Researcher: The target is bacterial urease subunit gamma.

Target sequence: MRLSPVEKEKLFLFMAGELAKQRMDRGLKLNYPEAVAILSCYVLEGAREGKSVSELMKDGKHVLSTEDVMEGVPEMLEEIQVEATFPDGVKLVTIHEPIQ

Starting binder sequence: SDDDADLLLFLFDLLLYYFVYVLLFGGGNDDEEDQDEFFEQFRITLRQDFGDKAPKYLPYAEKDVFKKTGAALFAEVFGPDAEPFPLIRLKPKQ

All structures and binding effects discussed here come from computation, not from measurement.

The first mutant is L9R. Binder Leu9, in helix 1, only grazes target Arg23. What does arginine do there?

Modeller: It ranks about the same as the starting design, which remains the template. The new arginine lies near target Arg23, but the like charges may have room to avoid each other at this edge of the interface.

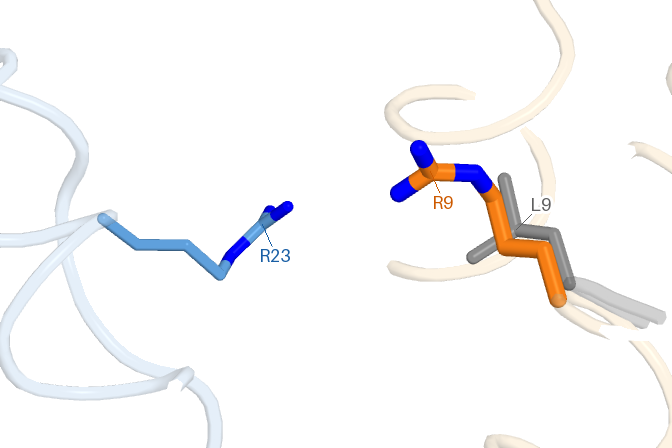
Binder mutation L9R beside target Arg23, with the old side chain in gray, the new one in orange and the target in blue. Only one of the repeated predictions is pictured each time, with dashes for its possible hydrogen bonds; the text counts only contacts that most of the models share.

Researcher: Binder Ile88, in the strand, rests against target Leu13 and Ile80. How does I88L fare?

Modeller: Predicted binding is essentially unchanged. Leucine keeps target Leu13 and trades Ile80 for Ser40 and Val82, so the site seems to accept either aliphatic shape.

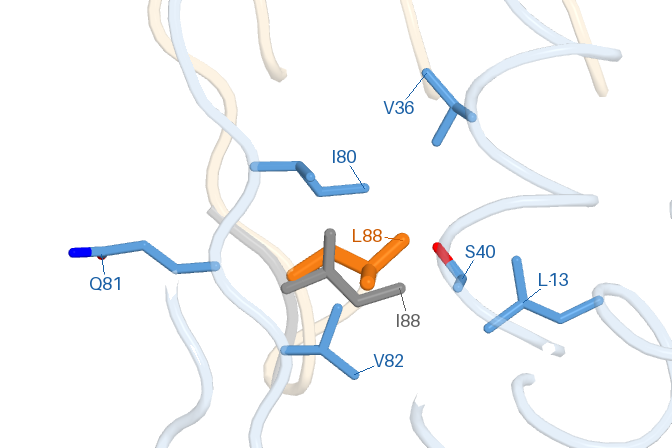
I88L among target Leu13, Ser40, Ile80 and Val82.

Researcher: What about L16Y with P92Y? Binder Leu16, in helix 1, contacts target Phe12, Ala16 and Pro33, while the binder's loop residue Pro92 brushes target Glu75, Met76 and Glu78.

Modeller: This mutant ranks worse. Tyr16 keeps leucine's partners, adds target Ala37 and hydrogen-bonds to the backbone of Pro33 and Ala37. Tyr92 lies against target Met76. Nearby contacts shift, and binder Lys93 loses its backbone hydrogen bond to target Glu75. Added bulk may unsettle the fit, though this pair alone cannot show which tyrosine is responsible.

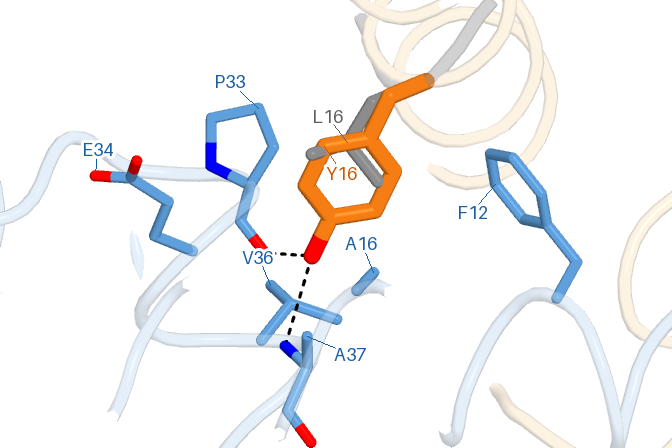
L16Y with target Phe12, Ala16, Pro33 and Ala37.

Researcher: And P92S alone, at that lightly engaged binder proline?

Modeller: The calculation has no clear preference. Serine touches target Met76, and binder Phe85 reaches target Lys10. The proline ring appears dispensable here.

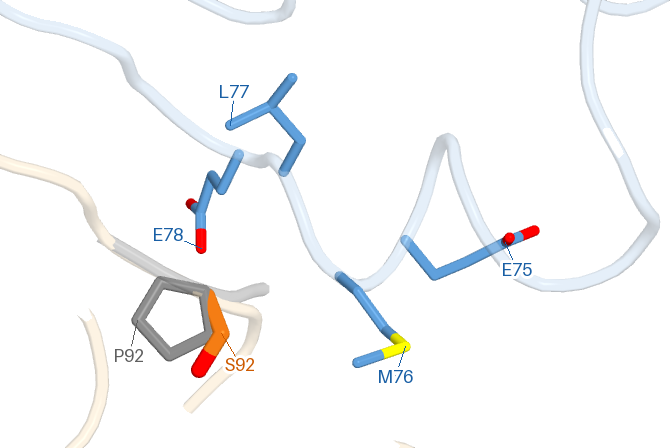
P92S near target Glu75, Met76 and Glu78.

Researcher: P84N replaces another binder loop proline, which has only glancing contact with target Glu9. What follows?

Modeller: The mutant is predicted to bind far more weakly, and it cannot be placed reliably on the target. An altered loop shape is conceivable, but proline's sparse contact does not explain the loss.

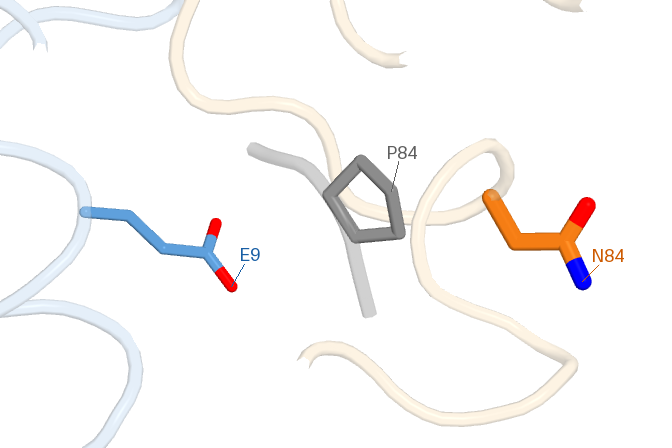
P84N laid onto the template's pose, beside target Glu9.

Researcher: Next, F74Y comes with I88Y. Binder Phe74, in helix 4, skims target Glu9, and binder Ile88 sits against target Leu13 and Ile80.

Modeller: The pair is strongly disfavored by the calculation, with no dependable bound arrangement. Tyrosine may be too large or polar for the site that accepts leucine at 88, but the mutation at 74 could also contribute.

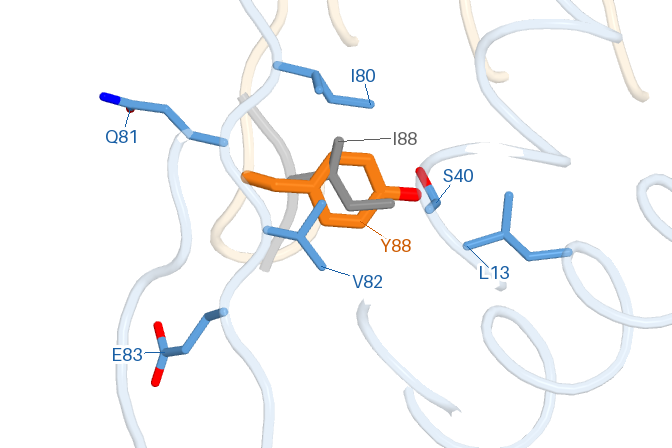
I88Y with target Leu13, Ser40, Ile80 and Val82.

Researcher: How about V20L with L90E? Binder Val20, in helix 1, meets target Tyr32 and Pro33, and Leu90 in the binder strand meets target Val36, Leu77 and Ile80.

Modeller: It ranks far worse, and its position on the target is uncertain. Burying a carboxylate among those hydrophobic residues is probably costly, although that effect is not separated from V20L.

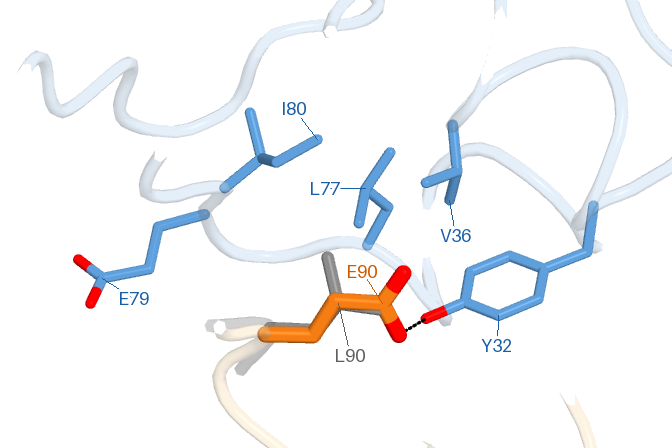
L90E facing target Val36, Leu77 and Ile80.

Researcher: Binder Phe78, in helix 4, lies across target Lys8, Glu9 and Phe12. What happens with F78M?

Modeller: The modelled interaction holds steady. Methionine keeps those partners and adds target Pro5, suggesting that a flexible nonpolar chain can stand in for the ring.

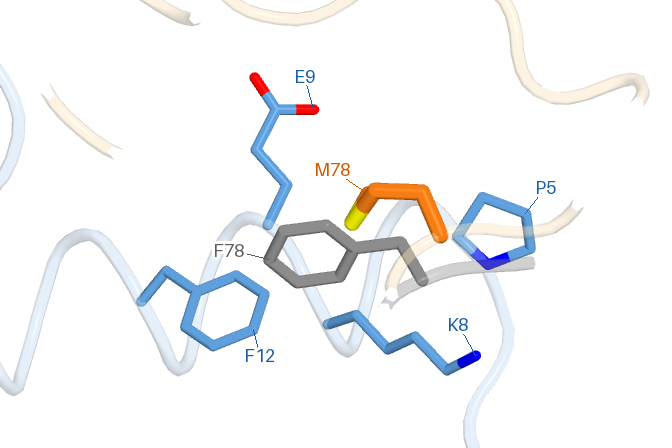
F78M against target Pro5, Lys8, Glu9 and Phe12.

Researcher: Suppose that phenylalanine changes by F78R, alongside L16I at the binder leucine touching target Phe12, Ala16 and Pro33.

Modeller: That mutant is predicted to bind far worse, and no trustworthy complex emerges. Arginine could be repelled by target Lys8, and beta-branched isoleucine could fit helix 1 poorly. Either or both may be responsible.

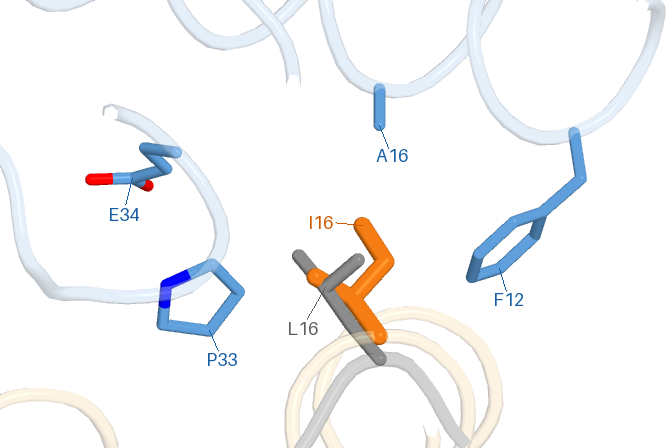
L16I beside target Phe12, Ala16 and Pro33.

Researcher: What does L16Y do by itself at that same site?

Modeller: The modelled interaction gets weaker. Tyrosine retains leucine's contacts, adds target Ala37 and hydrogen-bonds to the backbone of target Pro33. Extra contacts need not mean a better fit: this site seems shaped for leucine. The mutation could also account for the earlier result with P92Y.

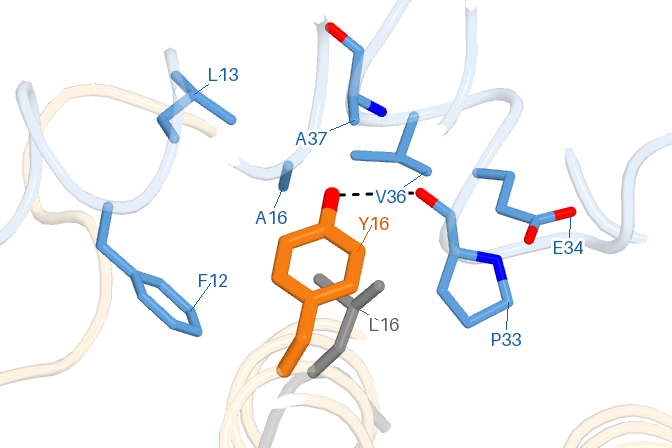
L16Y alone, among target Phe12, Ala16, Pro33 and Ala37.

Researcher: Back at binder Pro92, on the fringe of target Glu75, Met76 and Glu78, how does P92L rank?

Modeller: About level with the template. Leucine leans on target Met76, while binder Lys93 loses its backbone bond to target Glu75. As with serine, reaching Met76 from here brings no evident benefit.

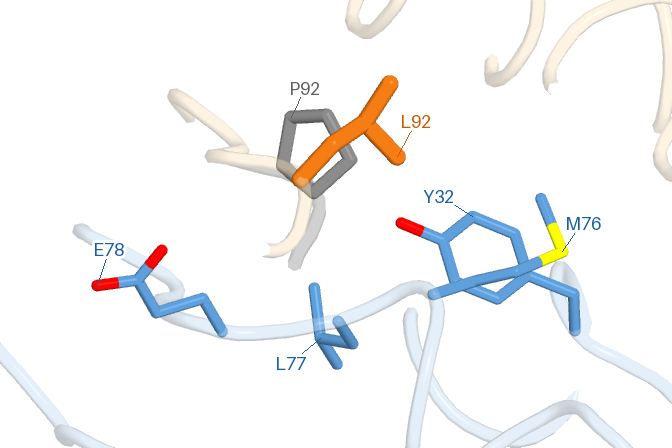
P92L near target Tyr32, Met76 and Glu78.

Researcher: Binder Leu87, just before the strand, touches target Glu83 and pairs with it backbone to backbone. What about L87H?

Modeller: Predicted binding stays much the same, so the starting design is still the template. Histidine contacts target Lys10 and keeps the backbone bond, which presumably needs no particular side chain.

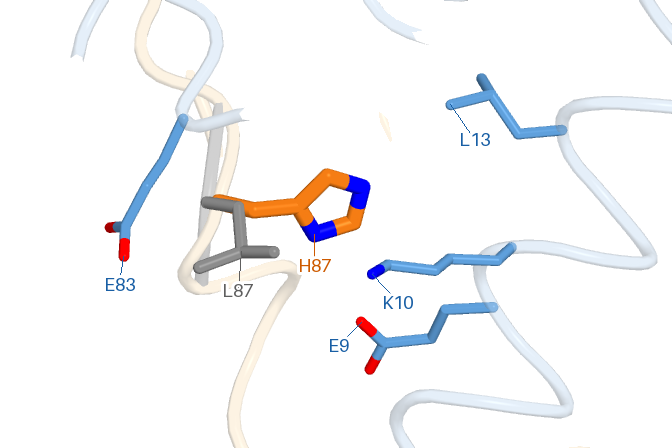
L87H with target Lys10, Leu13 and Glu83.

Researcher: Binder Asp34, in helix 2, scarcely reaches target Met76. What does D34Y do?

Modeller: It is favored by the calculation and becomes the template. Tyrosine packs against target Met76 and hydrogen-bonds to its backbone and to target Tyr32, although binder Leu90 loses target Leu77 and binder Lys93 loses its bond to target Glu75. The gain may come from the new contacts, or from removing a negative charge near an acidic stretch of the target.

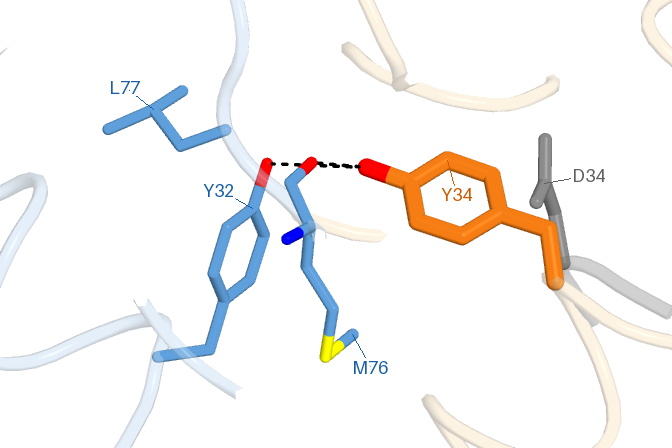
D34Y beside target Tyr32, Met76 and Leu77.

Researcher: On that template come F38Y and L87F. Binder Phe38, in helix 2, contacts target Met76, and binder Leu87 still pairs with target Glu83.

Modeller: This mutant is predicted to bind more tightly, and both mutations carry forward. Tyr38 contacts target Tyr32 as well as Met76. Phe87 keeps the backbone bond and spreads over target Val6, Lys10 and Leu13. Binder Gln41 also gains contacts with target Tyr32 and Met70. Broader aromatic packing plausibly helps, but neither mutation can take the credit alone.

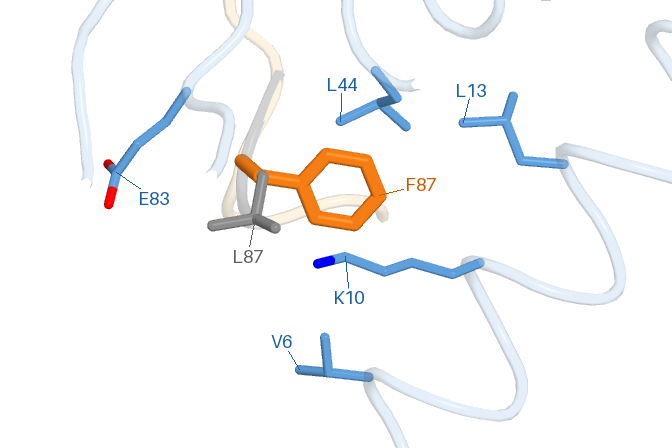
L87F with target Val6, Lys10, Leu13 and Glu83.

Researcher: What of L23Q with Y34K? Binder Leu23, in helix 1, has no lasting target contact, while binder Tyr34 lies on target Met76 and bonds to its backbone.

Modeller: The ranking hardly moves, and the template stays. Gln23 remains unengaged, Lys34 only grazes target Glu75, and packing shifts elsewhere. Tyrosine's contacts therefore look dispensable, and losing aspartate may be what matters at 34.

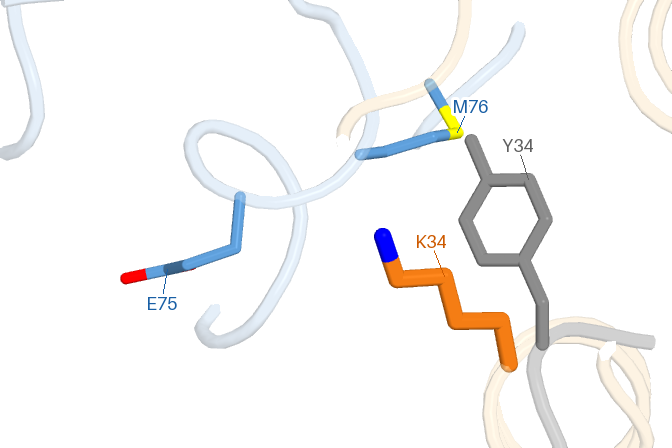
Y34K near target Glu75 and Met76.

Researcher: Arg89 in the binder strand pairs with the backbone of target Gln81. How does R89Y compare?

Modeller: It is neither favored nor disfavored. Tyrosine preserves the pairing and adds packing against target Gln81 and Leu92, so this position probably works mainly through its backbone.

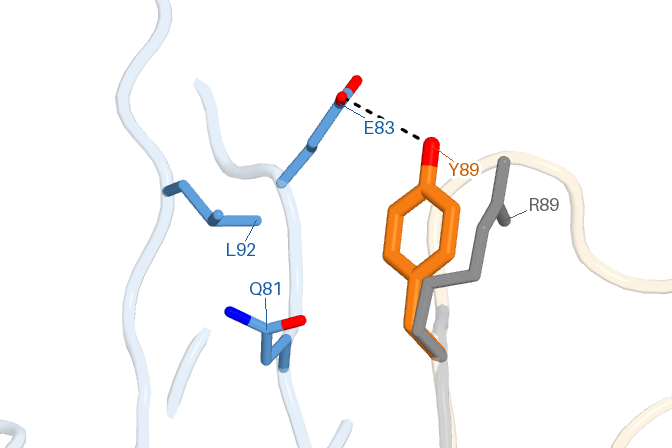
R89Y alongside target Gln81, Glu83 and Leu92.

Researcher: Now take Y34V with P84K. Binder Tyr34 packs and hydrogen-bonds at target Met76, and binder Pro84 just brushes target Glu9.

Modeller: The mutant is predicted to bind about as well as the template. Valine touches Met76 without the hydrogen bond, again suggesting that tyrosine is optional. Lys84 stays marginal to Glu9. Proline is thus not essential at 84 in this background, and the P84N result remains unexplained.

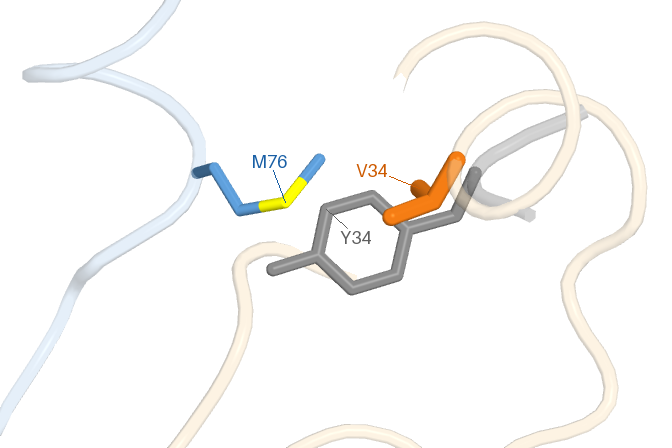
Y34V against target Met76.

Researcher: Binder Gln48, in helix 2, makes faint contact with target Met70. What about Q48I?

Modeller: There is no appreciable change in rank, and it is not carried forward. Isoleucine finds no consistent partner, probably because it sits too far out to be buried.

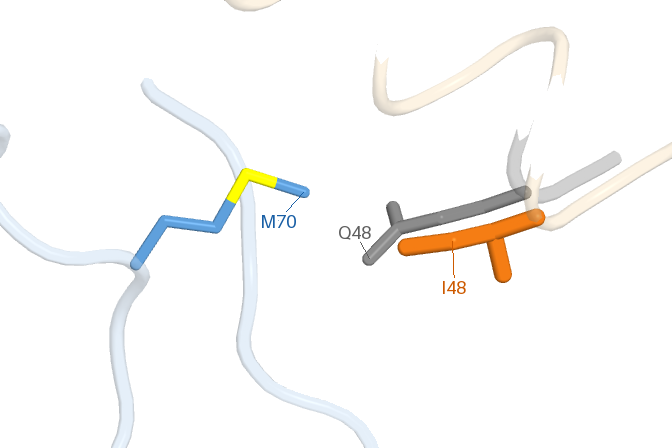
Q48I near target Met70.

Researcher: Binder Glu37, also in helix 2, hydrogen-bonds to target Tyr32 and rests on Met76. What does E37I give?

Modeller: The modelled interaction gets stronger, making this the template. Isoleucine gives up the hydrogen bond but stays on target Met76. Binder Tyr34 moves its bond to the backbone of target Glu75, and binder Tyr38 gains target Pro33. A nonpolar side chain likely suits the methionine better, and it removes another negative charge near target Glu71 and Glu75.

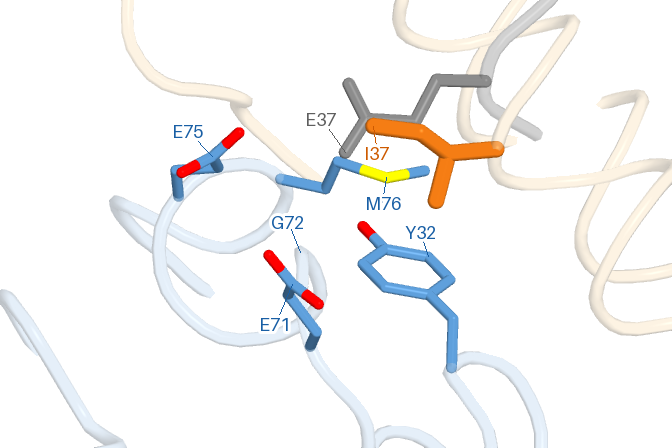
E37I among target Tyr32, Glu71, Glu75 and Met76.

Researcher: Which design ranks best overall?

Modeller: The one carrying D34Y, E37I, F38Y and L87F. It ranks far better than the start, and its interface is predicted with confidence.

Final binder sequence: SDDDADLLLFLFDLLLYYFVYVLLFGGGNDDEEYQDIYFEQFRITLRQDFGDKAPKYLPYAEKDVFKKTGAALFAEVFGPDAEPFPFIRLKPKQ

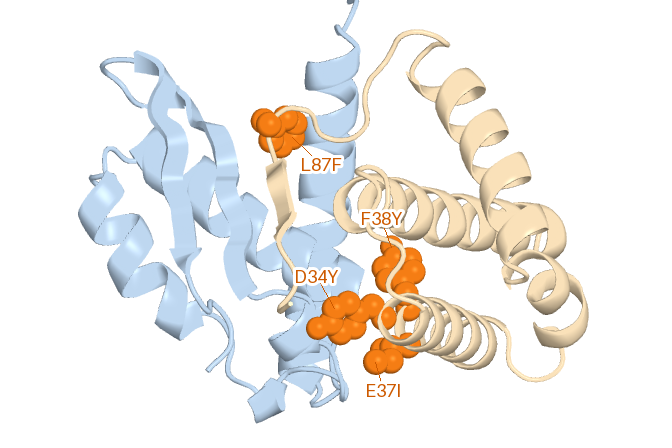
The whole final complex, with the target in pale blue, the binder in pale orange and side chains that differ from the start as orange spheres.

Researcher: So what does this target want from a binder?

Modeller: The predictions favor a closely fitted hydrophobic face beside a backbone-paired strand. In binder helix 1, Phe12, Leu15, Leu16, Phe19 and Val20 cover the surface around target Phe12, Ala16 and Pro33, with leucine preferred to tyrosine at 16. Binder position 78 extends that face with phenylalanine or methionine. Binder Tyr17 and Thr45 supply hydrogen bonds to target Asn31.

Binder residues 87, 89, 91 and 93 bond through their backbones along the target stretch from Glu75 to Glu83. Between them, aliphatic side chains at binder 88 and 90 pack around target Ile80, while binder 89 and 92 tolerate varied replacements.

Near target Tyr32 and Met76, the calculation favors replacing the acidic residues at binder 34 and 37. Tyrosine suits 34, with lysine and valine tolerated in paired mutants, and isoleucine suits 37. Binder Tyr38 and Phe87 are favored as a pair.

The predictions argue against tyrosine at binder 16 and asparagine at 84. Arginine at 78, tyrosine at 88 and glutamate at 90 also look best avoided, though each appears only alongside another mutation.